# Side-chain substitutions in a minibinder against an ArsR family regulator

Target sequence: MMMDHFSSDQAVNIYKSLGEPTRYLIVQLLLQHNQLSCTEIKDKINQVANSTLSHHLKLLKDCQVLQCTRRGKLRLYSCNKEVLTLYAPYLLK

Starting binder sequence: QFDGILNGEQLRAAQQYLLENLAKFHPEVLAAKRGQLSAAAVLRRVEAFEREVRRIFERNKATFGRSETVFFKFVFETLRHFKEVLRELAQ

Backbone model:
């Protein structure tokens, strides 16, 4: 269902997100762990400030590399494998 | 552009430039998959861009920290993927 004629802007946003070291690490963790809450991501990525983590998660969600679901009160982040298959399938190996 | 050893501001500008150009290849690779562009022609442009990326990388890698190392690893991995696809299509 992806439309070819505007995918350049989407690709720019995705690659800008993935080319940043903290966001790259977040994506790798979520591929490894399938889904994590914000707190679990924070605990595993102890090298960044808390406010910076929220910003990174927002950027990854906005470009659709991550998705967020709710399980009760928890928000769980996971990789959007459909998007990664289209733009960066080598990350799924 | 981006000749020699880059200071911090110039390096950030180079990274932005590289990401923007890298992203332009995504729709070209898709178009080549659909037979709408020559895979060989797109491959030549990817290879030319990779030479530019490697020139910048090799001249500046002595100053890189983890941030730059991850950035260039991502760029080279993405280019390798594009080349794999395009080479298979061009056979």
């Amino acid at each position: 269902m992806m439309m070819d004629h505007f995918s350049s802007d989407q690709a720019v946003n995705i690659y800008k997100s993935l080319g940043e070291p903290t966001r790259y690490l977040i994506v790798q963790l979520l591929l490894q762990h399938n889904q994590l809450s914000c707190t679990e991501i924070k605990d595993k990525i102890n090298q960044v400030a808390n406010s910076t983590l929220s910003h990174h998660l927002k950027l990854l969600k906005d470009c659709q590399v991550l998705q967020c679901t709710r399980r009760g009160k928890l928000r769980l982040y996971s990789c959007n494998k459909e998007v990664l298959t289209l733009y960066a399938p080598y990350l799924l190996k | 552009q981006f000749d020699g050893i880059l200071n911090g501001e110039q390096l950030r500008a180079a990274q932005q430039y590289l990401l923007e150009n890298l992203a332009k290849f995504h729709p070209e690779v898709l178009a080549a998959k659909r037979g709408q562009l020559s895979a060989a022609a797109v491959l030549r442009r990817v290879e030319a861009f990779e030479r530019e990326v490697r020139r910048i990388f090799e001249r500046n890698k002595a100053t890189f920290g983890r941030s730059e190392t991850v950035f260039f690893k991502f760029v080279f991995e993405t280019l390798r993927h594009f080349k794999e696809v395009l080479r298979e299509l061009a056979q």

The target was a DNA-binding transcriptional regulator of the ArsR family from Bacillota, and the binder was a 91-residue minibinder. The site was a mostly helical surface rich in tyrosines, whose rings offer nonpolar packing and whose hydroxyls can form hydrogen bonds.

In the binder's first helix, L19, A23 and H26 together covered target A11, V12, Y15, K16 and Y87. In its third helix, V70, F74, E77, T78, H81 and F82 lay across target Y15, L18, G19, P21, Y24, P89 and Y90.

All structures and changes in binding described here were predicted by computation, and none was measured. Each mutation was made in the working design, meaning the best design up to that point, and was judged against it.

## L19→F

Compared with the starting design, the L19→F variant was predicted to bind far more weakly. The leucine, in the first helix, had rested against target Y15 and K16, whereas the phenylalanine variant could not be placed on the target with confidence. A rigid ring may have been too bulky for the space that leucine filled, and L19 was retained.

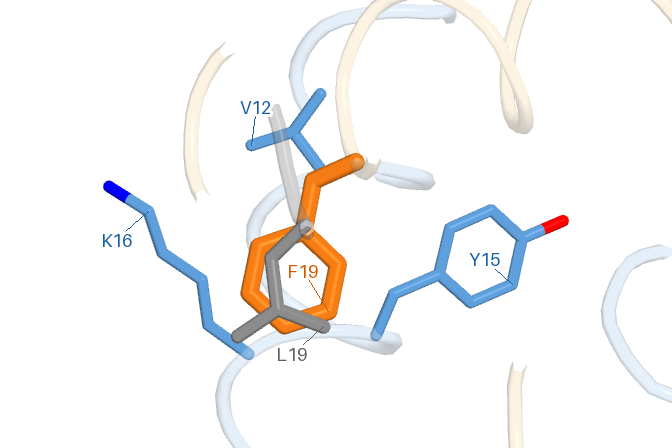
L19→F, with the old side chain in gray, the new one in orange, and target V12, Y15 and K16 in blue. In every panel, a dashed line is a polar contact in that particular model; the discussion ignores those that don't recur across predictions.

## H81→E

The model indicated that H81→E greatly weakened the interface. The histidine, in the third helix, had lain against the rings of target P89 and Y90. Glutamate replaced a flat packing surface with a flexible, charged group, plausibly a poor partner for those rings, although no reliable binding arrangement emerged to show this. The mutation was dropped.

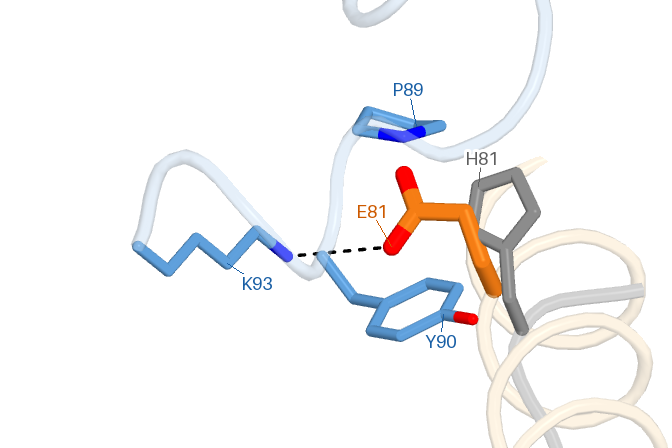
H81→E beside target P89, Y90 and K93.

## T78→R

In the T78→R variant, the computed association was far weaker than in the working design. The third-helix threonine had touched target Y15 and Y90 and formed a hydrogen bond to Y90. With arginine, the binder's position became uncertain. A long, charged side chain probably could not substitute for a compact one near these tyrosines, and T78 stayed.

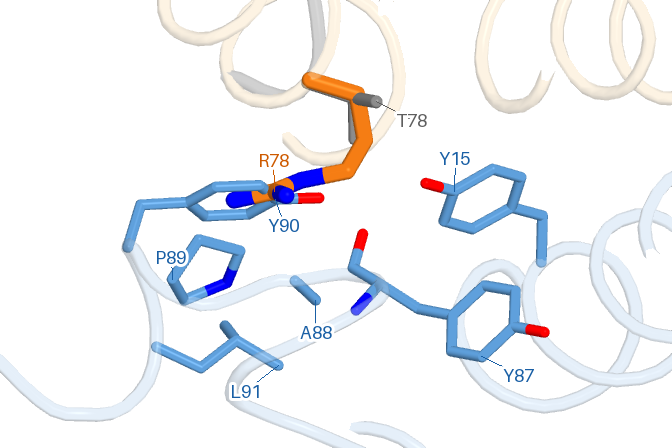
T78→R laid onto the earlier design's pose, with target Y15, Y87, A88, P89, Y90 and L91.

## F74→Y

The F74→Y variant was predicted to bind the target worse. Phenylalanine projected from the third helix onto target Y15, L18, G19 and Y24. Tyrosine kept the packing on L18, G19 and Y24 but met Y15 through a hydrogen bond to its backbone. Elsewhere, binder H26 gained packing on target Y15, and binder A23 lost target A11. The new bond may not have repaid the cost of removing a hydroxyl from water. F74 was kept.

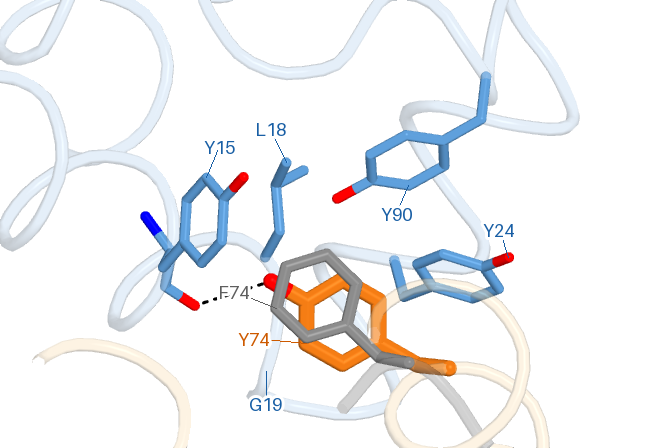
F74→Y among target Y15, L18, G19, Y24 and Y90.

## P27→G

The P27→G variant gained predicted affinity and became the working design. Proline had only grazed target S8, and glycine made no consistent contact, so the effect appeared indirect. Binder L22 and H26 gained packing on target Y15, and binder F71 on target G19. Meanwhile, binder A23 and F82 lost target Y15, and H26 lost target A11.

Proline lacks the amide hydrogen needed for regular helical hydrogen bonding, and its ring constrains the backbone. Removing it may have let the first helix settle more favorably against the target.

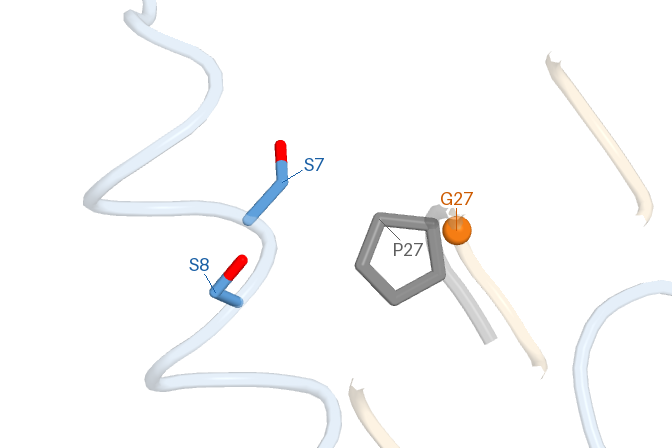
P27→G near target S7 and S8.

## H26→L

With H26→L, predicted binding moved sharply upward. In the working design, this first-helix histidine had packed against target Y15 and Y87 and formed hydrogen bonds to Y15 and the backbone of target L86. Leucine gave up those bonds, kept Y87 and reached F6 in a target loop, which binder L30 now also touched. Binder A23, V70 and F71 lost packing on target V12, Y24 and G19, respectively.

A well-fitted nonpolar side chain was apparently worth more here than hydrogen bonds, which must compete with water. The mutation was carried forward alongside G27.

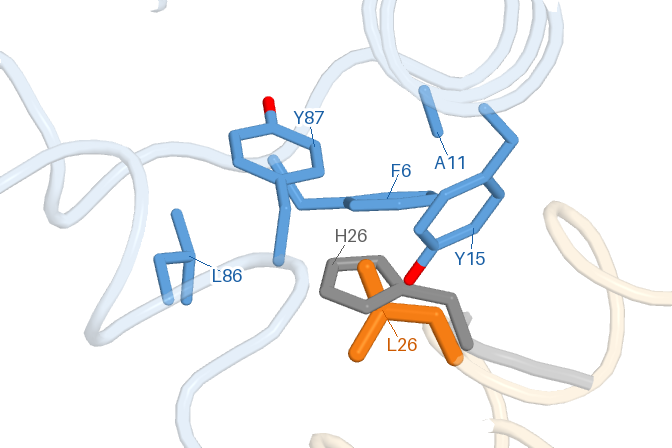
H26→L with target F6, A11, Y15, L86 and Y87.

## F74→W

Set against the working design, the F74→W variant was expected to bind much more weakly. Phenylalanine had been contacting target Y15, L18 and G19, and tryptophan extended this to target Y24, Y90 and L91. The wider contact did not explain the loss. Taken with the tyrosine result, it suggested that the site poorly accommodated rings larger than that of phenylalanine, which was retained.

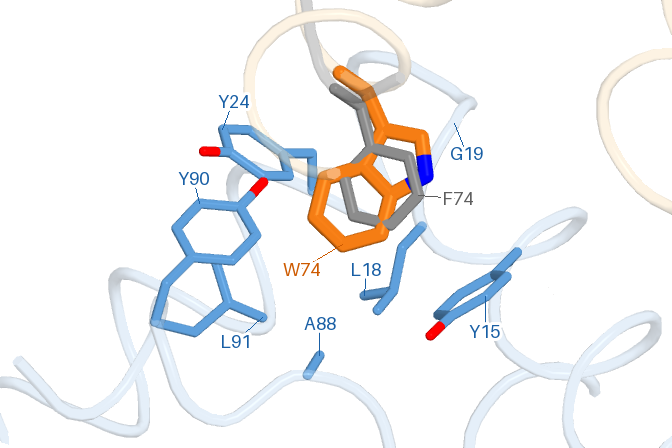
F74→W among target Y15, L18, G19, Y24, A88, Y90 and L91.

## V70→L

According to the model, V70→L left the interface about as strong as before. Both side chains reached from the third helix to target P21. Binder A23 regained target V12 and binder F71 regained target G19, without evident benefit. The longer aliphatic chain found no new partner of its own, and the working design kept valine.

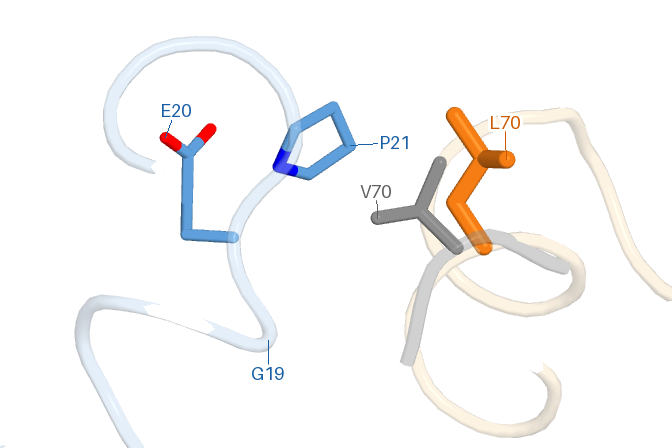
V70→L beside target G19, E20 and P21.

## F71→V

In the F71→V variant, the modelled hold on the target was far weaker than in the working design. The third-helix phenylalanine had only brushed target G19. Valine packed against that glycine, while binder F74 lost its contact there. Binder Q16 and E20 both reached target K16, with Q16 adding a hydrogen bond.

These contacts did not readily account for so large a loss. The F71 ring may have supported the binder's own fold or the placement of F74, and it was kept.

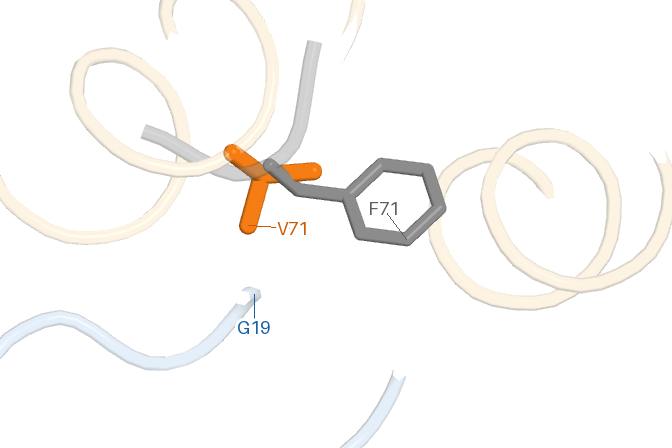
F71→V next to target G19.

## L26→F

The L26→F variant was predicted to bind the target much worse. Phenylalanine preserved the leucine's contacts with target F6 and Y87 and added target L86. Binder A23 gained target V12, while binder T78 shifted its packing from target Y90 to Y15. Since leucine had also outperformed histidine, this patch seemed to prefer a branched aliphatic shape to a flat ring. L26 remained.

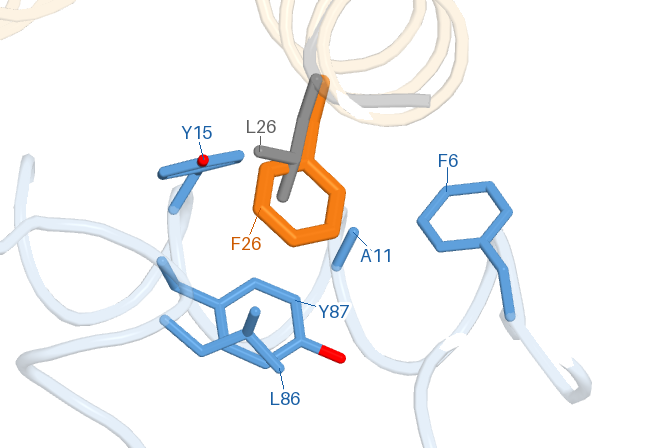
L26→F with target F6, A11, Y15, L86 and Y87.

## E20→F

The E20→F variant of the binder roughly kept its predicted affinity. The first-helix glutamate had scarcely reached target V12, whereas phenylalanine packed against it. A nonpolar contact at the edge of the site perhaps buried too little surface to matter, and the mutation was not adopted.

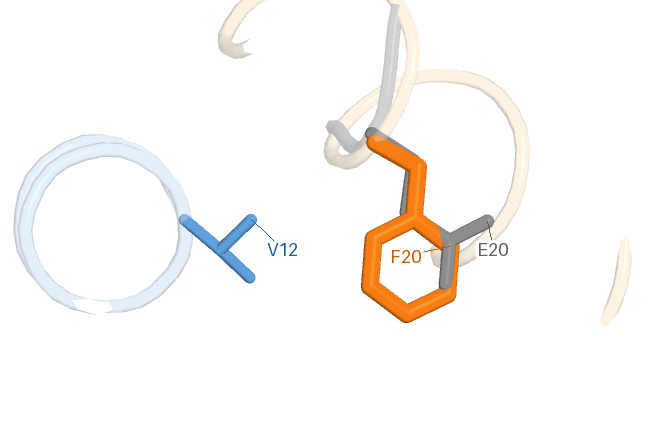
Binder E20→F beside target V12.

## G27→V

For G27→V, the direction of predicted binding was steeply downward. Glycine had lain just within reach of target F6. Valine packed against that ring, and binder T78 gained target Y15. Because valine branches close to the backbone, it may have hindered the first helix from seating well despite the added contacts. G27 was retained.

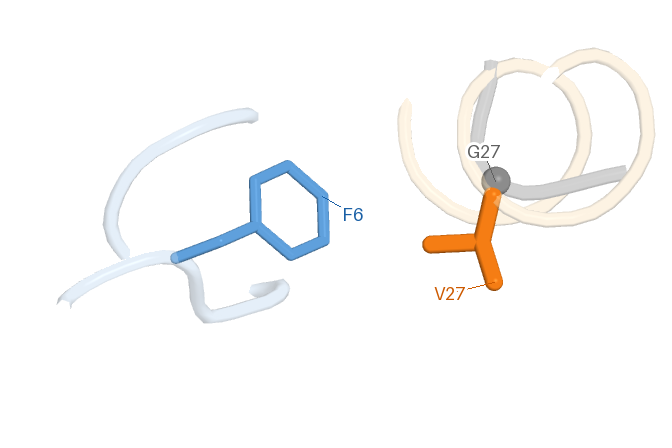
G27→V beside target F6.

## E20→Y

The E20→Y variant and the working design were predicted to bind about equally. Like phenylalanine, tyrosine turned the glutamate's marginal contact with target V12 into packing. The matching outcomes suggested that an aromatic ring offered little here, with or without a hydroxyl, and the binder kept E20.

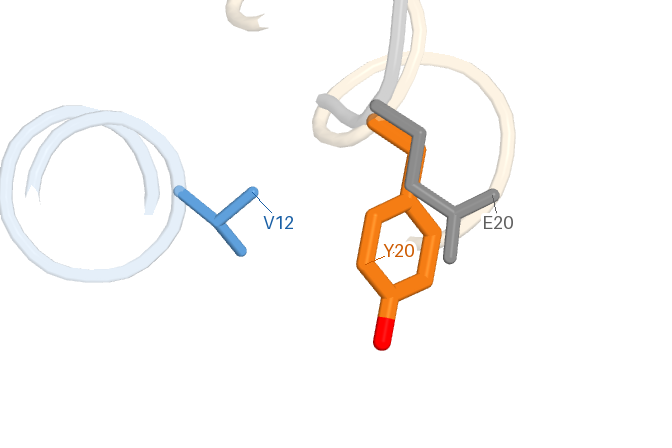
Binder E20→Y beside target V12.

## R66→N

The model indicated that R66→N left the strength of the interface essentially intact. Arginine, in the third helix, had leaned on target P21, which the shorter asparagine hardly reached. Neither that contact nor the positive charge appeared important. With no gain from the change, R66 stayed.

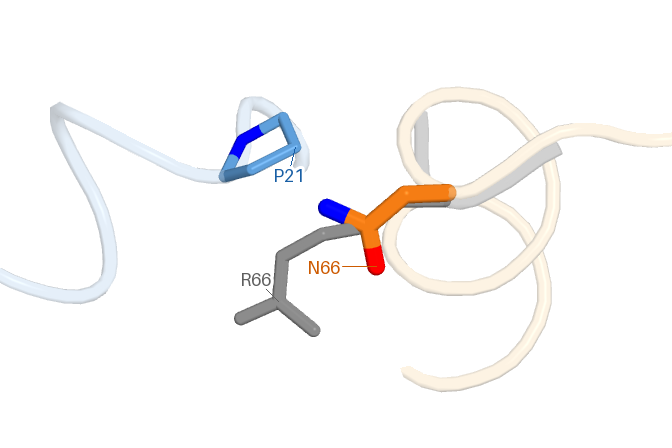
R66→N near target P21.

## V70→H

In the V70→H variant, the predicted association was stronger than in the working design. Valine had touched only target P21. Histidine packed against target G19, E20, P21 and Y24 and formed a hydrogen bond to the backbone of target L18. Nearby, binder F71 regained target G19, while target Y24 received packing from binder F74 and a hydrogen bond from binder E77.

Leucine had made no difference at this position, so the benefit probably came from a flat ring able to both pack and form a hydrogen bond. H70 joined L26 and G27 in the working design.

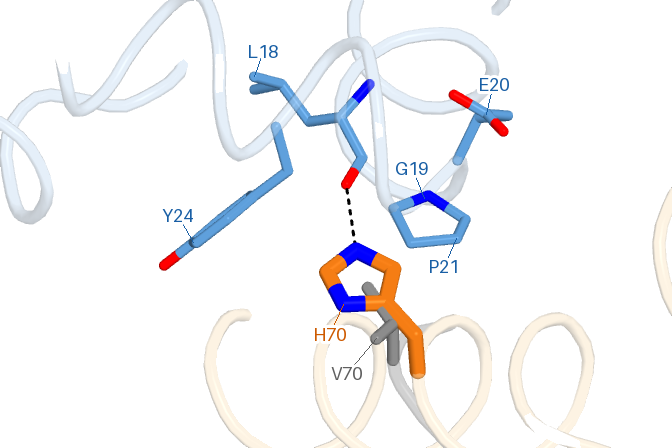
V70→H with target L18, G19, E20, P21 and Y24.

## F74→V

The F74→V variant was computed to bind the target about as well as the working design. Valine kept target L18, G19 and Y24 but lost Y15. Binder T78 picked up that tyrosine, and binder E77 lost target Y90. Position 74 thus seemed to tolerate shrinking better than enlargement, although only valine was tried with H70 present, which may have cushioned the change. F74 was retained.

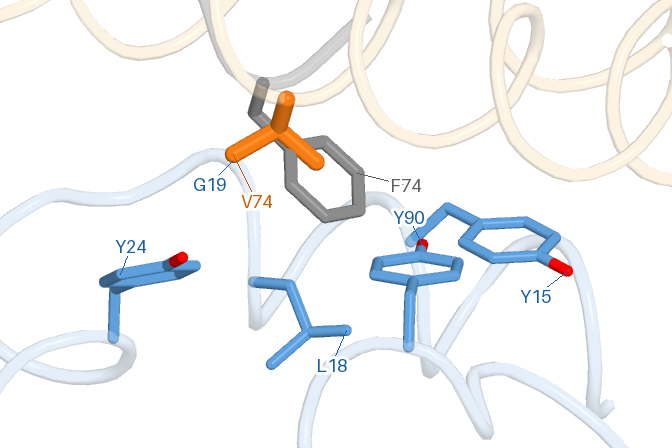
F74→V among target Y15, L18, G19, Y24 and Y90.

## E77→F

The E77→F variant held on to about the same predicted affinity. The third-helix glutamate had formed a hydrogen bond to target Y24 and packed against target Y90, and phenylalanine kept only the packing. Either the bond contributed little or the ring made up for its loss. The mutation was not carried forward.

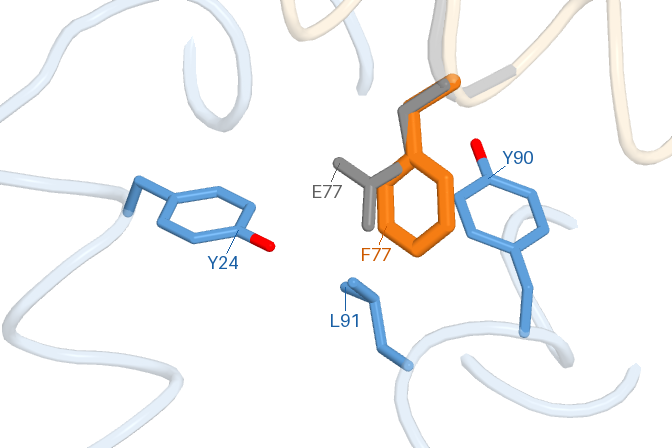
E77→F near target Y24, Y90 and L91.

## G27→S

With G27→S, predicted binding showed no clear movement. Serine packed against target F6, which glycine had only skimmed, and binder T78 gained target Y15. Valine had made these same contacts and fared much worse, so the small size of serine was the likelier reason it was tolerated. The working design kept glycine.

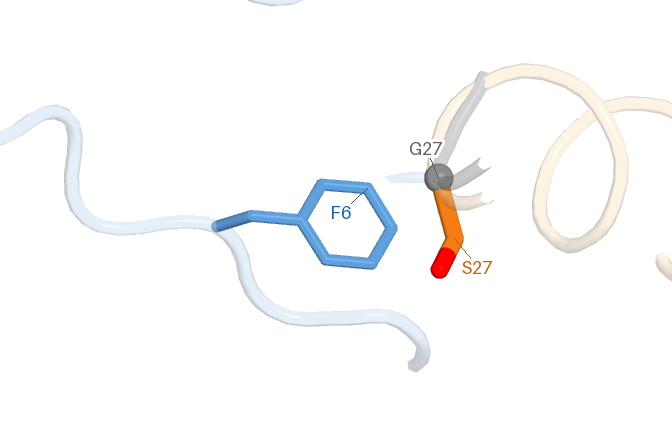
G27→S beside target F6.

## E77→V

Compared with the working design, the E77→V variant was expected to bind about the same. Valine maintained the packing on target Y90 but could not form the hydrogen bond to target Y24, and binder F74 also lost contact with Y24. As with phenylalanine, the glutamate's bond appeared dispensable, but replacing it brought no advantage and E77 stayed.

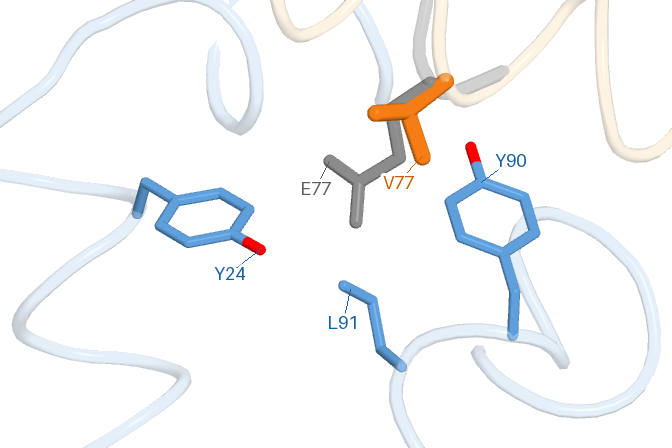
E77→V near target Y24, Y90 and L91.

## The design carrying H26→L, P27→G and V70→H

The best design overall combined H26→L, P27→G and V70→H. It was predicted to bind far better than the starting design, and its interface was modelled with confidence.

Final binder sequence: QFDGILNGEQLRAAQQYLLENLAKFLGEVLAAKRGQLSAAAVLRRVEAFEREVRRIFERNKATFGRSETHFFKFVFETLRHFKEVLRELAQ

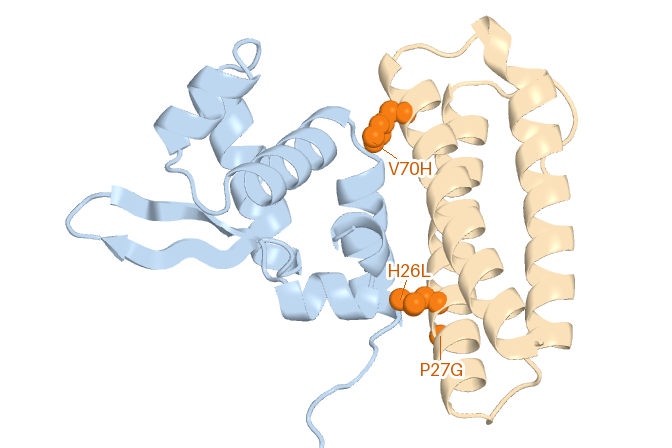
The final complex, with the target in pale blue, the binder in pale orange and the side chains that differ from the start as orange spheres.

## What the target wanted from a binder

On the binder's first helix, the predictions favored leucine at position 19, against target Y15 and K16, and at position 26, against target F6 and Y87. Binder L22, A23 and L30 completed this nonpolar face. Position 27 did best with a very small residue, glycine or serine.

On the third helix, they favored histidine at position 70, bonded to the backbone of target L18, and phenylalanine at 71. Phenylalanine or valine served at 74, over target L18, G19 and Y24. Binder T78 and H81, both against target Y90, were each much preferred to the one replacement tried. Binder positions 20, 66 and 77 accepted their substitutions with little predicted effect.

The predictions argued against phenylalanine at binder positions 19 and 26, proline or valine at 27, valine at 71, tyrosine or tryptophan at 74, arginine at 78 and glutamate at 81. Several of these made additional contacts and still lowered predicted affinity, so the size and shape of a side chain appeared to matter more than how much of the target it touched.